The target is a DUF3226 domain-containing protein from Chroococcidiopsis.

Target sequence: MPARPTQISKPKLLIGEGSEEILFFNALLSQLNITDVQVLEYGGKPGLGRFLKTLPQISGYREITSLGITRDADDSARSAFQSICSGLRNARLPVPNKLGEITTTTPQISILNISKNRTKS

Starting minibinder: EEEEEEEEEEEEETEEERERRKRFKKFLKELEEELKNKIDSERFYRMAIAAALLLYIMATSPEEKKLLKLFRKVAKKRLKRLQAQQ

Co-folded model of the target and the binder:
Amino acid sequence: MPARPTQISKPKLLIGEGSEEILFFNALLSQLNITDVQVLEYGGKPGLGRFLKTLPQISGYREITSLGITRDADDSARSAFQSICSGLRNARLPVPNKLGEITTTTPQISILNISKNRTKS
Amino acid sequence: EEEEEEEEEEEEETEEERERRKRFKKFLKELEEELKNKIDSERFYRMAIAAALLLYIMATSPEEKKLLKLFRKVAKKRLKRLQAQQ
Repeated sequence: MPARPTQISKPKLLIGEGSEEILFFNALLSQLNITDVQVLEYGGKPGLGRFLKTLPQISGYREITSLGITRDADDSARSAFQSICSGLRNARLPVPNKLGEITTTTPQISILNISKNRTKS
Repeated sequence: EEEEEEEEEEEEETEEERERRKRFKKFLKELEEELKNKIDSERFYRMAIAAALLLYIMATSPEEKKLLKLFRKVAKKRLKRLQAQQ
């Protein structure tokens, strides 16, 4: 099995949990002709922390301007958000104050959840 | 016919915008069908809405933001329709 040969070659990163998200995101980017966003997979909820710790070490990371992170909210949007925040903190990366807000850093970091069953916004 | 009702709700829509909205709707329907064995329809549209919003937040071009806003609106309308069919 080869080492992780990932390189970052675009100024914006969109990371998702698994192959379904990656397939969907790449199809969406192609449909909208958005060419400055690179999609990366963190490989499931248990892998998010490790991925975030290794992300700054990947060639090309230093040139990115924006990082968007998605995760399933499952039963709790707050719990999912806090989990991502904990991962960012442990990786010594900036942490947004709330869902949908960007950090004032470079890269700008933002988080959104994929909600499951919402009767409220 | 349902498409025409939706178009009436967007009073100042240009023909270009109408064509884009129809392409987005076709894209969403086709991708939903392709992924139906992996992702249920409600989750599919929730993914589309979240992705469009996140890309909107990261976008630097006004034109890109406009397209993402329209795409998100189409996805939200599709989700609303799906939920009403329960």

All structures and changes in binding described here were predicted by computation, and none was checked by experiment.

## Variant 1

L35V and L53I changed binder leucines that rested against target Leu23 and Leu112, respectively. The variant was predicted to perform on par with the starting design, which was kept. Ile53 still met target Leu112, while the shorter Val35 only grazed target Leu23, suggesting some tolerance there.

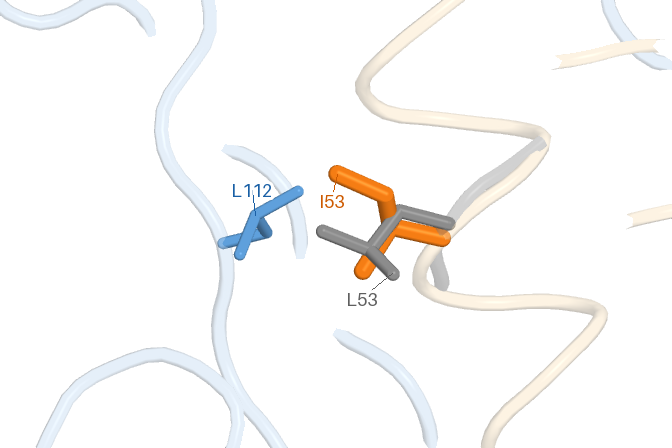
L53I beside target Leu112, with the old side chain gray, the new one orange and target residues blue. Each close-up shows one of several predicted models, with close polar atoms joined by dashes; the text counts only contacts that most of the models share.

## Variant 2

E30R changed a binder residue with no stable contact, and M47L one lying against target Glu21, Phe24 and Ile114. The predicted effect on binding was favorable, and both were carried forward. Leu47 kept those partners and added target Phe25, while Arg30 found none. Branched leucine may fit this largely hydrophobic patch better, though neither substitution was tried alone.

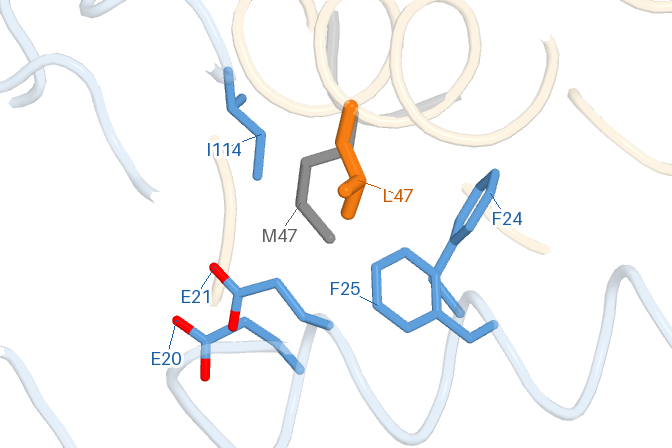
M47L among target Glu20, Glu21, Phe24, Phe25 and Ile114.

## Variant 3

F44M and L47V altered two residues of the binder's second helix, both touching target Phe24. Modelled binding deteriorated relative to the best design so far. Both still reached that ring, but Val47 lost target Glu21 and Phe25. Valine may be too short, and losing the aromatic ring at binder position 44 could also have contributed.

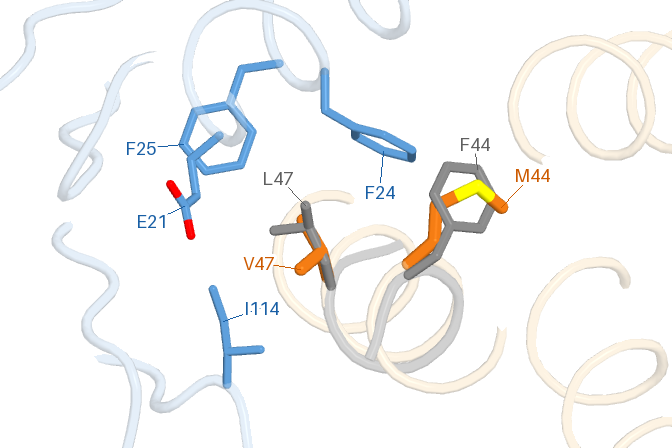
L47V and F44M with target Glu21, Phe24, Phe25 and Ile114.

## Variant 4

M58T changed a binder loop residue touching target Lys12 and Ser66, and E64K a glutamate near target Ile34 and Asp36. The pair reduced predicted affinity. Thr58 kept the backbone hydrogen bond to target Lys12 but stopped packing against it, and binder Thr60 lost its bond to that lysine. A looser loop may have outweighed the new hydrogen bonds from Lys64 to the backbone of target Leu32 and Asn33.

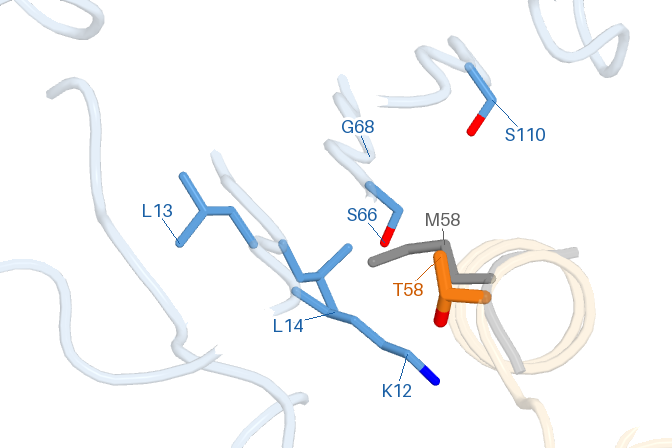
M58T near target Lys12, Leu14 and Ser66.

## Variant 5

F27I replaced a ring touching target Ala27, Leu28 and Gln31, and L54M a leucine on the target's strands at Leu14, Gly68, Ile69, Ser110 and Leu112. The variant was a stronger predicted binder and became the best design so far.

Met54 added target Ile111, perhaps because flexible methionine follows the strand surface well. Ile27 kept only target Gln31, while binder Leu31 shifted from target Phe24 toward Leu28 and Gln31. Either change could explain the gain.

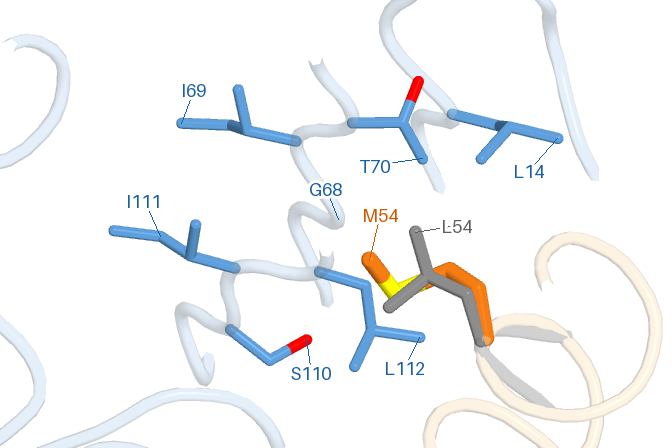
L54M against target Leu14, Gly68, Ile69, Ser110, Ile111 and Leu112.

## Variant 6

L31F enlarged a binder residue touching target Ala27, Leu28 and Gln31, while E64L removed a negative charge near target Asp36. The variant was computed to perform worse than the best design so far. Phe31 added target Phe24 and Leu64 reached target Ile34, but binder Phe71 lost target Leu32. The larger ring may have disturbed neighboring packing.

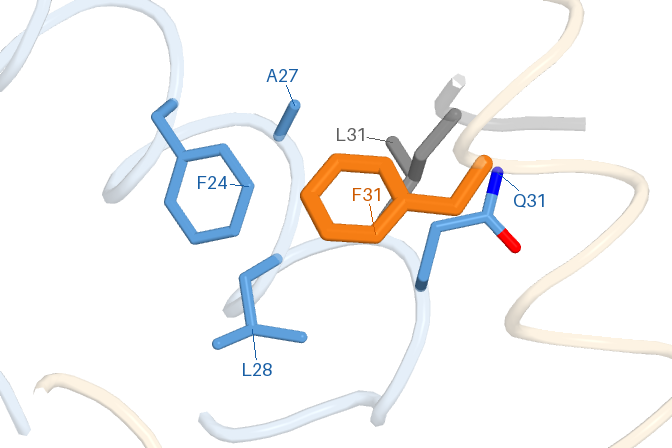
L31F with target Phe24, Ala27, Leu28 and Gln31.

## Variant 7

E42Q neutralized a binder residue contacting target Asn117 and the Arg118 backbone, and A59W enlarged a loop alanine that grazed target Lys12. The predicted effect was strongly detrimental. Gln42 hardly reached target Asn117. Trp59 lay against target Ile34 and Asp36, but binder Met58 lost its hold on target Lys12 and Leu14, suggesting that the bulky indole displaced the loop.

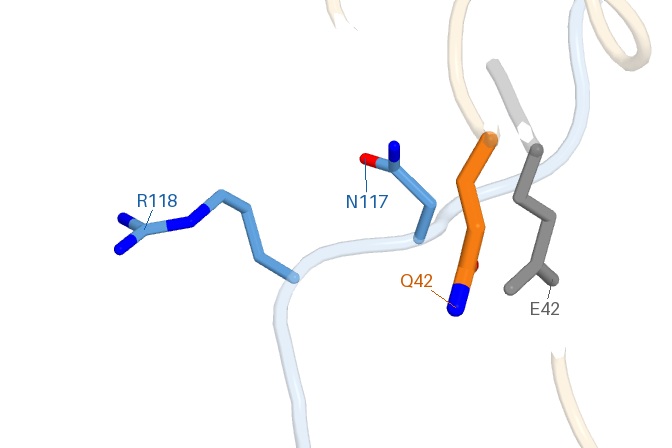
E42Q beside target Asn117 and Arg118.

## Variant 8

M54L restored leucine over the target's strands, and L55Y replaced a leucine touching target Leu29 and Val37. Predicted binding deteriorated sharply. Leu54 touched only target Thr70 and Leu112. Tyr55 met target Leu14, Leu28, Leu29 and Ile34 and hydrogen-bonded to the Phe25 backbone. Accommodating that ring may have shifted the binder, whose first helix also lost contacts.

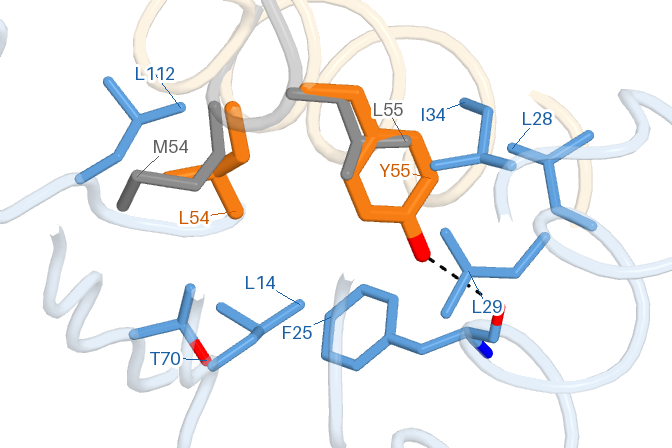
M54L and L55Y with target Leu14, Phe25, Leu28, Leu29, Ile34, Thr70 and Leu112.

## Variant 9

L55A shortened the same leucine facing target Leu29 and Val37, and A59S added a hydroxyl near target Lys12. Together they greatly reduced predicted affinity. Ala55 merely brushed target Ile34, while Ser59 stayed as peripheral as alanine. Unfilled hydrophobic space is the likely cause, although contacts with target Asn117 and Arg118 also disappeared.

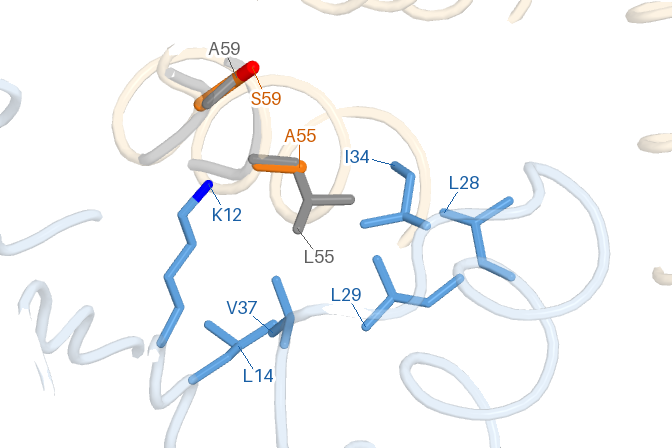
L55A and A59S near target Lys12, Leu29, Ile34 and Val37.

## Variant 10

I27V trimmed the binder residue on target Gln31, and L35F enlarged the one on target Leu23 and Phe24. The variant was predicted to be an equivalent binder and was not adopted. Both positions kept their partners, and Phe35 added target Ala27. Binder Lys38 lost target Leu23, possibly offsetting that gain.

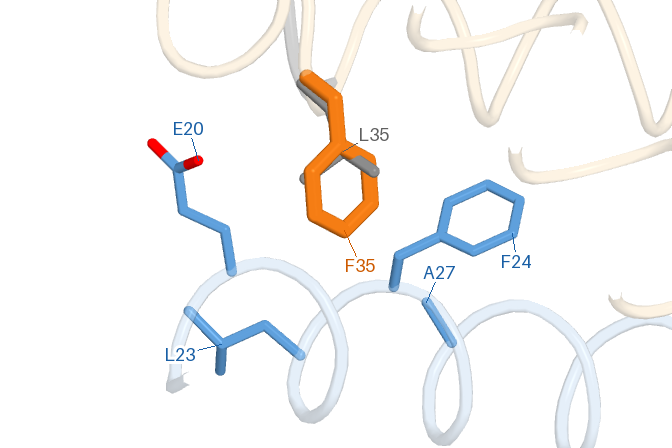
L35F with target Glu20, Leu23, Phe24 and Ala27.

## Variant 11

R23K changed a binder residue without a stable partner, and A59K the alanine skimming target Lys12. Predicted performance was on par with the best design so far, which stayed unchanged. Lys23 remained free, and Lys59 formed a salt bridge with target Asp36. Such bridges compete with water, which may explain the lack of benefit.

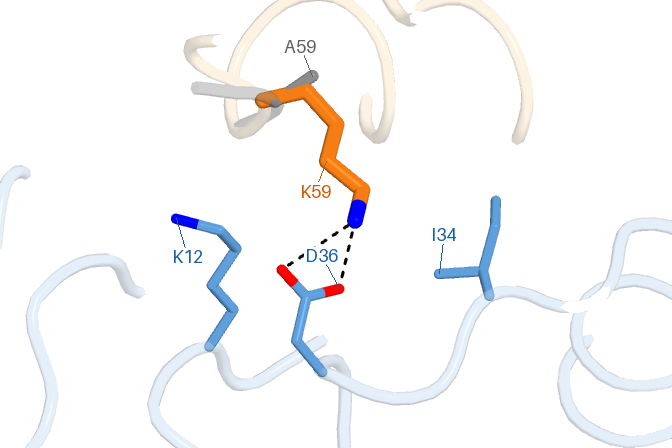
A59K near target Lys12, Ile34 and Asp36.

## Variant 12

F44W and A48V enlarged two binder residues resting on target Phe24. The computed effect on binding was severely detrimental. Both still touched the ring, but binder Asp40 and Glu42 lost their contacts with the target's Asn117–Arg118 segment. Extra bulk in a snug site may have tilted the second helix.

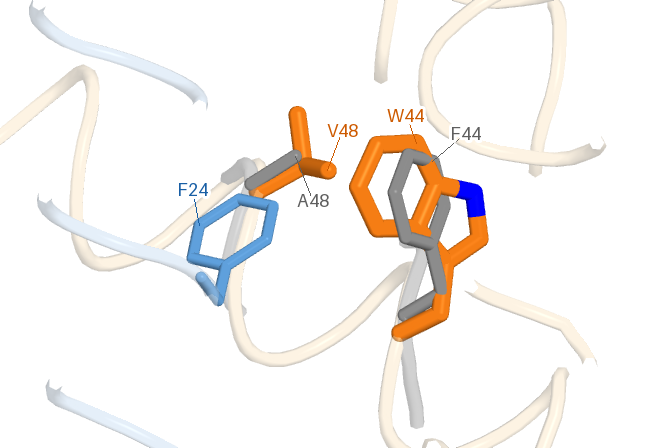
A48V and F44W around target Phe24.

## Variant 13

E10D and K25E changed binder residues with no lasting target contact. Predicted binding remained comparable, and neither was kept. The new side chains found no partners either, as would be expected away from the interface.

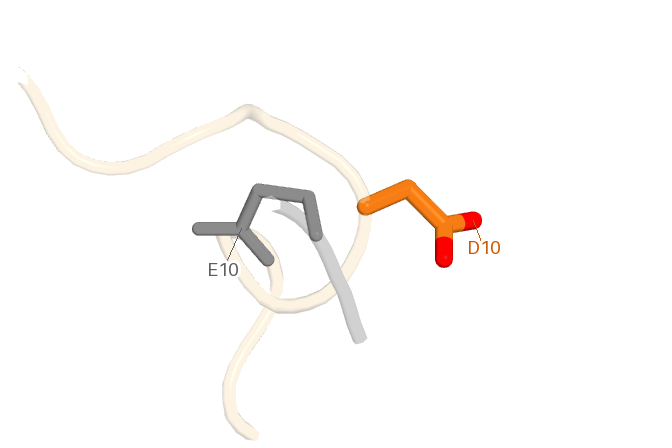
E10D, with the old binder overlaid on the new pose and no target residue near enough to draw.

## Variant 14

D40F replaced a binder aspartate hydrogen-bonded to target Asn117, and L53M a leucine on target Leu112. The substitutions reduced predicted affinity. Met53 kept its partner, Phe40 had none, and binder Arg43 lost its backbone bond to target Asn117. An unburied ring may suit this loop poorly, but the contacts do not settle the cause.

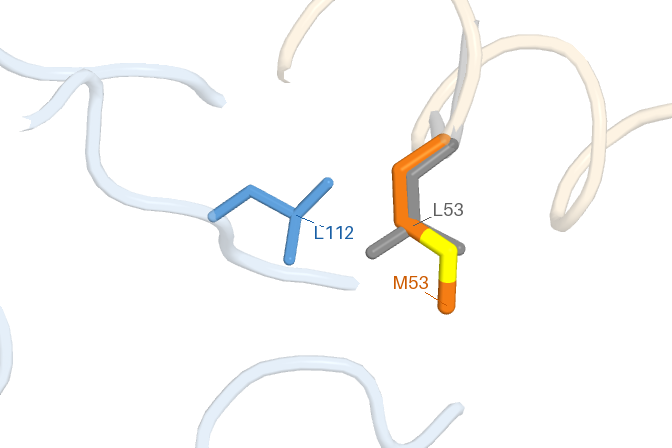
L53M beside target Leu112.

## Variant 15

L47V shortened the binder residue on target Phe24 and Ile114, and L55M changed the one on target Leu29 and Val37. The variant was a far weaker predicted binder than the best design so far. Val47 kept both partners, while Met55 traded target Val37 for Leu28. Both sites may prefer leucine's shape, consistent with the earlier replacements there.

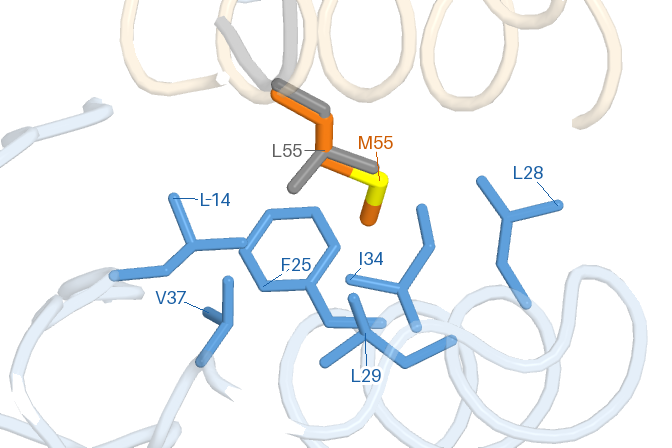
L55M among target Leu14, Phe25, Leu28, Leu29, Ile34 and Val37.

## Variant 16

T60Q changed a binder residue just reaching target Lys12, and F71I removed a third-helix ring spanning target Leu28 and Leu32. The variant was predicted to perform worse. Gln60 remained marginal and Ile71 kept only target Leu32, so reduced coverage of the target helix is a plausible reason.

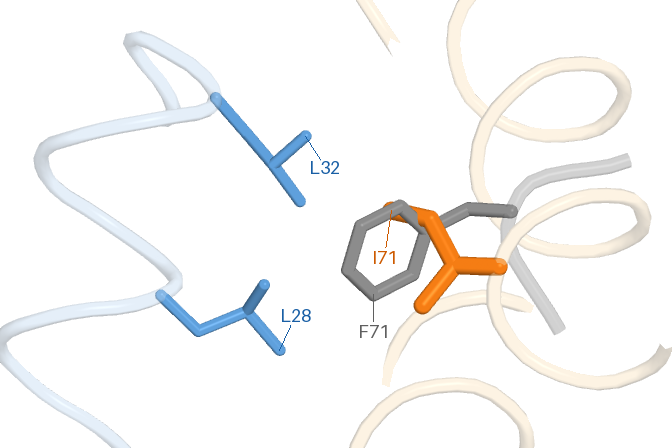
F71I with target Leu28 and Leu32.

## Variant 17

R23E reversed a binder charge with no target partner, and A59S again changed the alanine near target Lys12. The predicted effect was neutral, and neither was retained. Contacts were unchanged. This tolerance of Ser59 points to L55A as the main problem in variant 9.

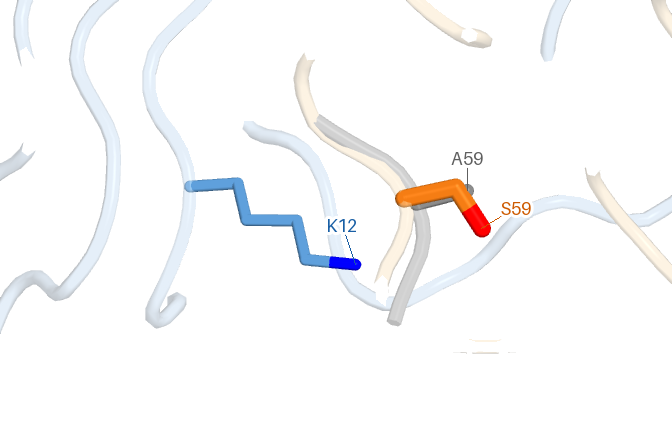
A59S beside target Lys12.

## Variant 18

I27V shortened the binder residue on target Gln31, and L31Q replaced the leucine on target Ala27, Leu28 and Gln31. Modelled binding deteriorated. Val27 kept its contact, but binder Gln31 left the leucine's partners for target Phe24, hydrogen-bonding to its backbone. Since I27V was tolerated in variant 10, lost hydrophobic packing at binder position 31 is the likelier cause.

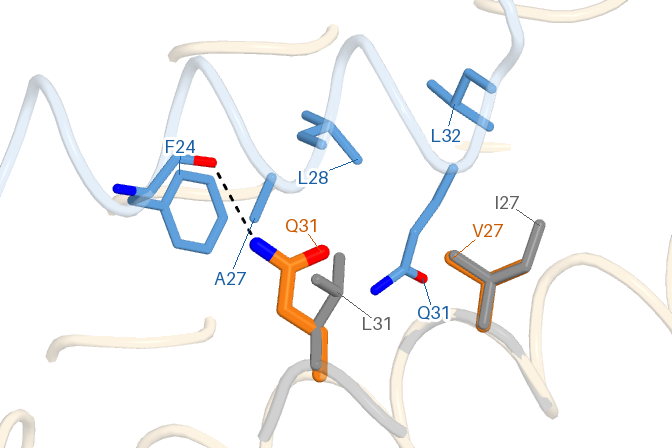
L31Q and I27V with target Phe24, Ala27, Leu28, Gln31 and Leu32.

## Variant 19

F24S removed a binder ring touching target Leu32, and D40A the carboxylate bonded to target Asn117. The pair was neutral for predicted affinity and was not kept. Neither new residue held a contact, but binder Ile27 reached target Leu32, perhaps compensating. The Asp40 hydrogen bond appeared dispensable, so its loss alone probably did not explain variant 14.

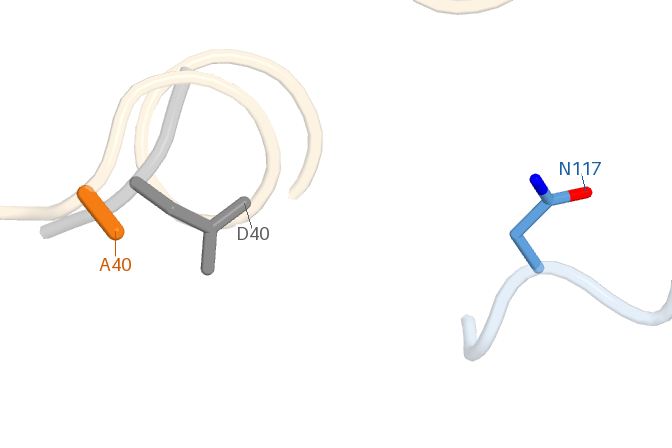
D40A beside target Asn117.

## What the predictions favor

The best design overall was variant 5, carrying F27I, E30R, M47L and L54M. It was predicted to bind better than the start, with a confidently modelled interface in which binder Arg30 also hydrogen-bonded to target Gln31.

Final sequence: EEEEEEEEEEEEETEEERERRKRFKKILKRLEEELKNKIDSERFYRLAIAAALMLYIMATSPEEKKLLKLFRKVAKKRLKRLQAQQ

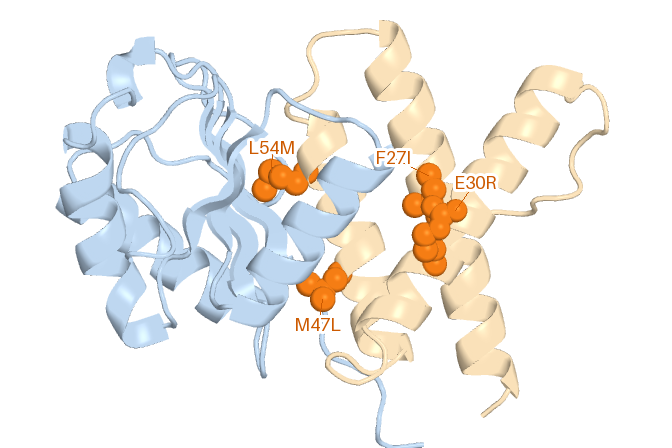
The final complex, with the target pale blue, the binder pale orange and the substituted side chains as orange spheres.

The predictions favor closely fitted hydrophobic side chains on the binder's second helix: Leu47 against target Phe24 and Ile114, Met54 across the strands, and Leu55 against target Leu29 and Val37. Binder Phe44 and the small Ala48 suit target Phe24, while binder Leu31 and Phe71 cover the target helix around Leu28. At the edges, the favored design keeps salt bridges from binder Arg43 to target Glu21 and Asp72, and a backbone bond from binder Met58 to target Lys12.

Because substitutions came in pairs, individual preferences remain inferences. On the binder, the predictions argue against replacing Leu55, shortening Leu47, Met58 or Phe71, enlarging positions 44 and 48 together, putting tryptophan at 59, or making 31 polar or aromatic. A new hydrogen bond or salt bridge was not enough in itself to improve predicted binding, so they favor preserving the hydrophobic fit first.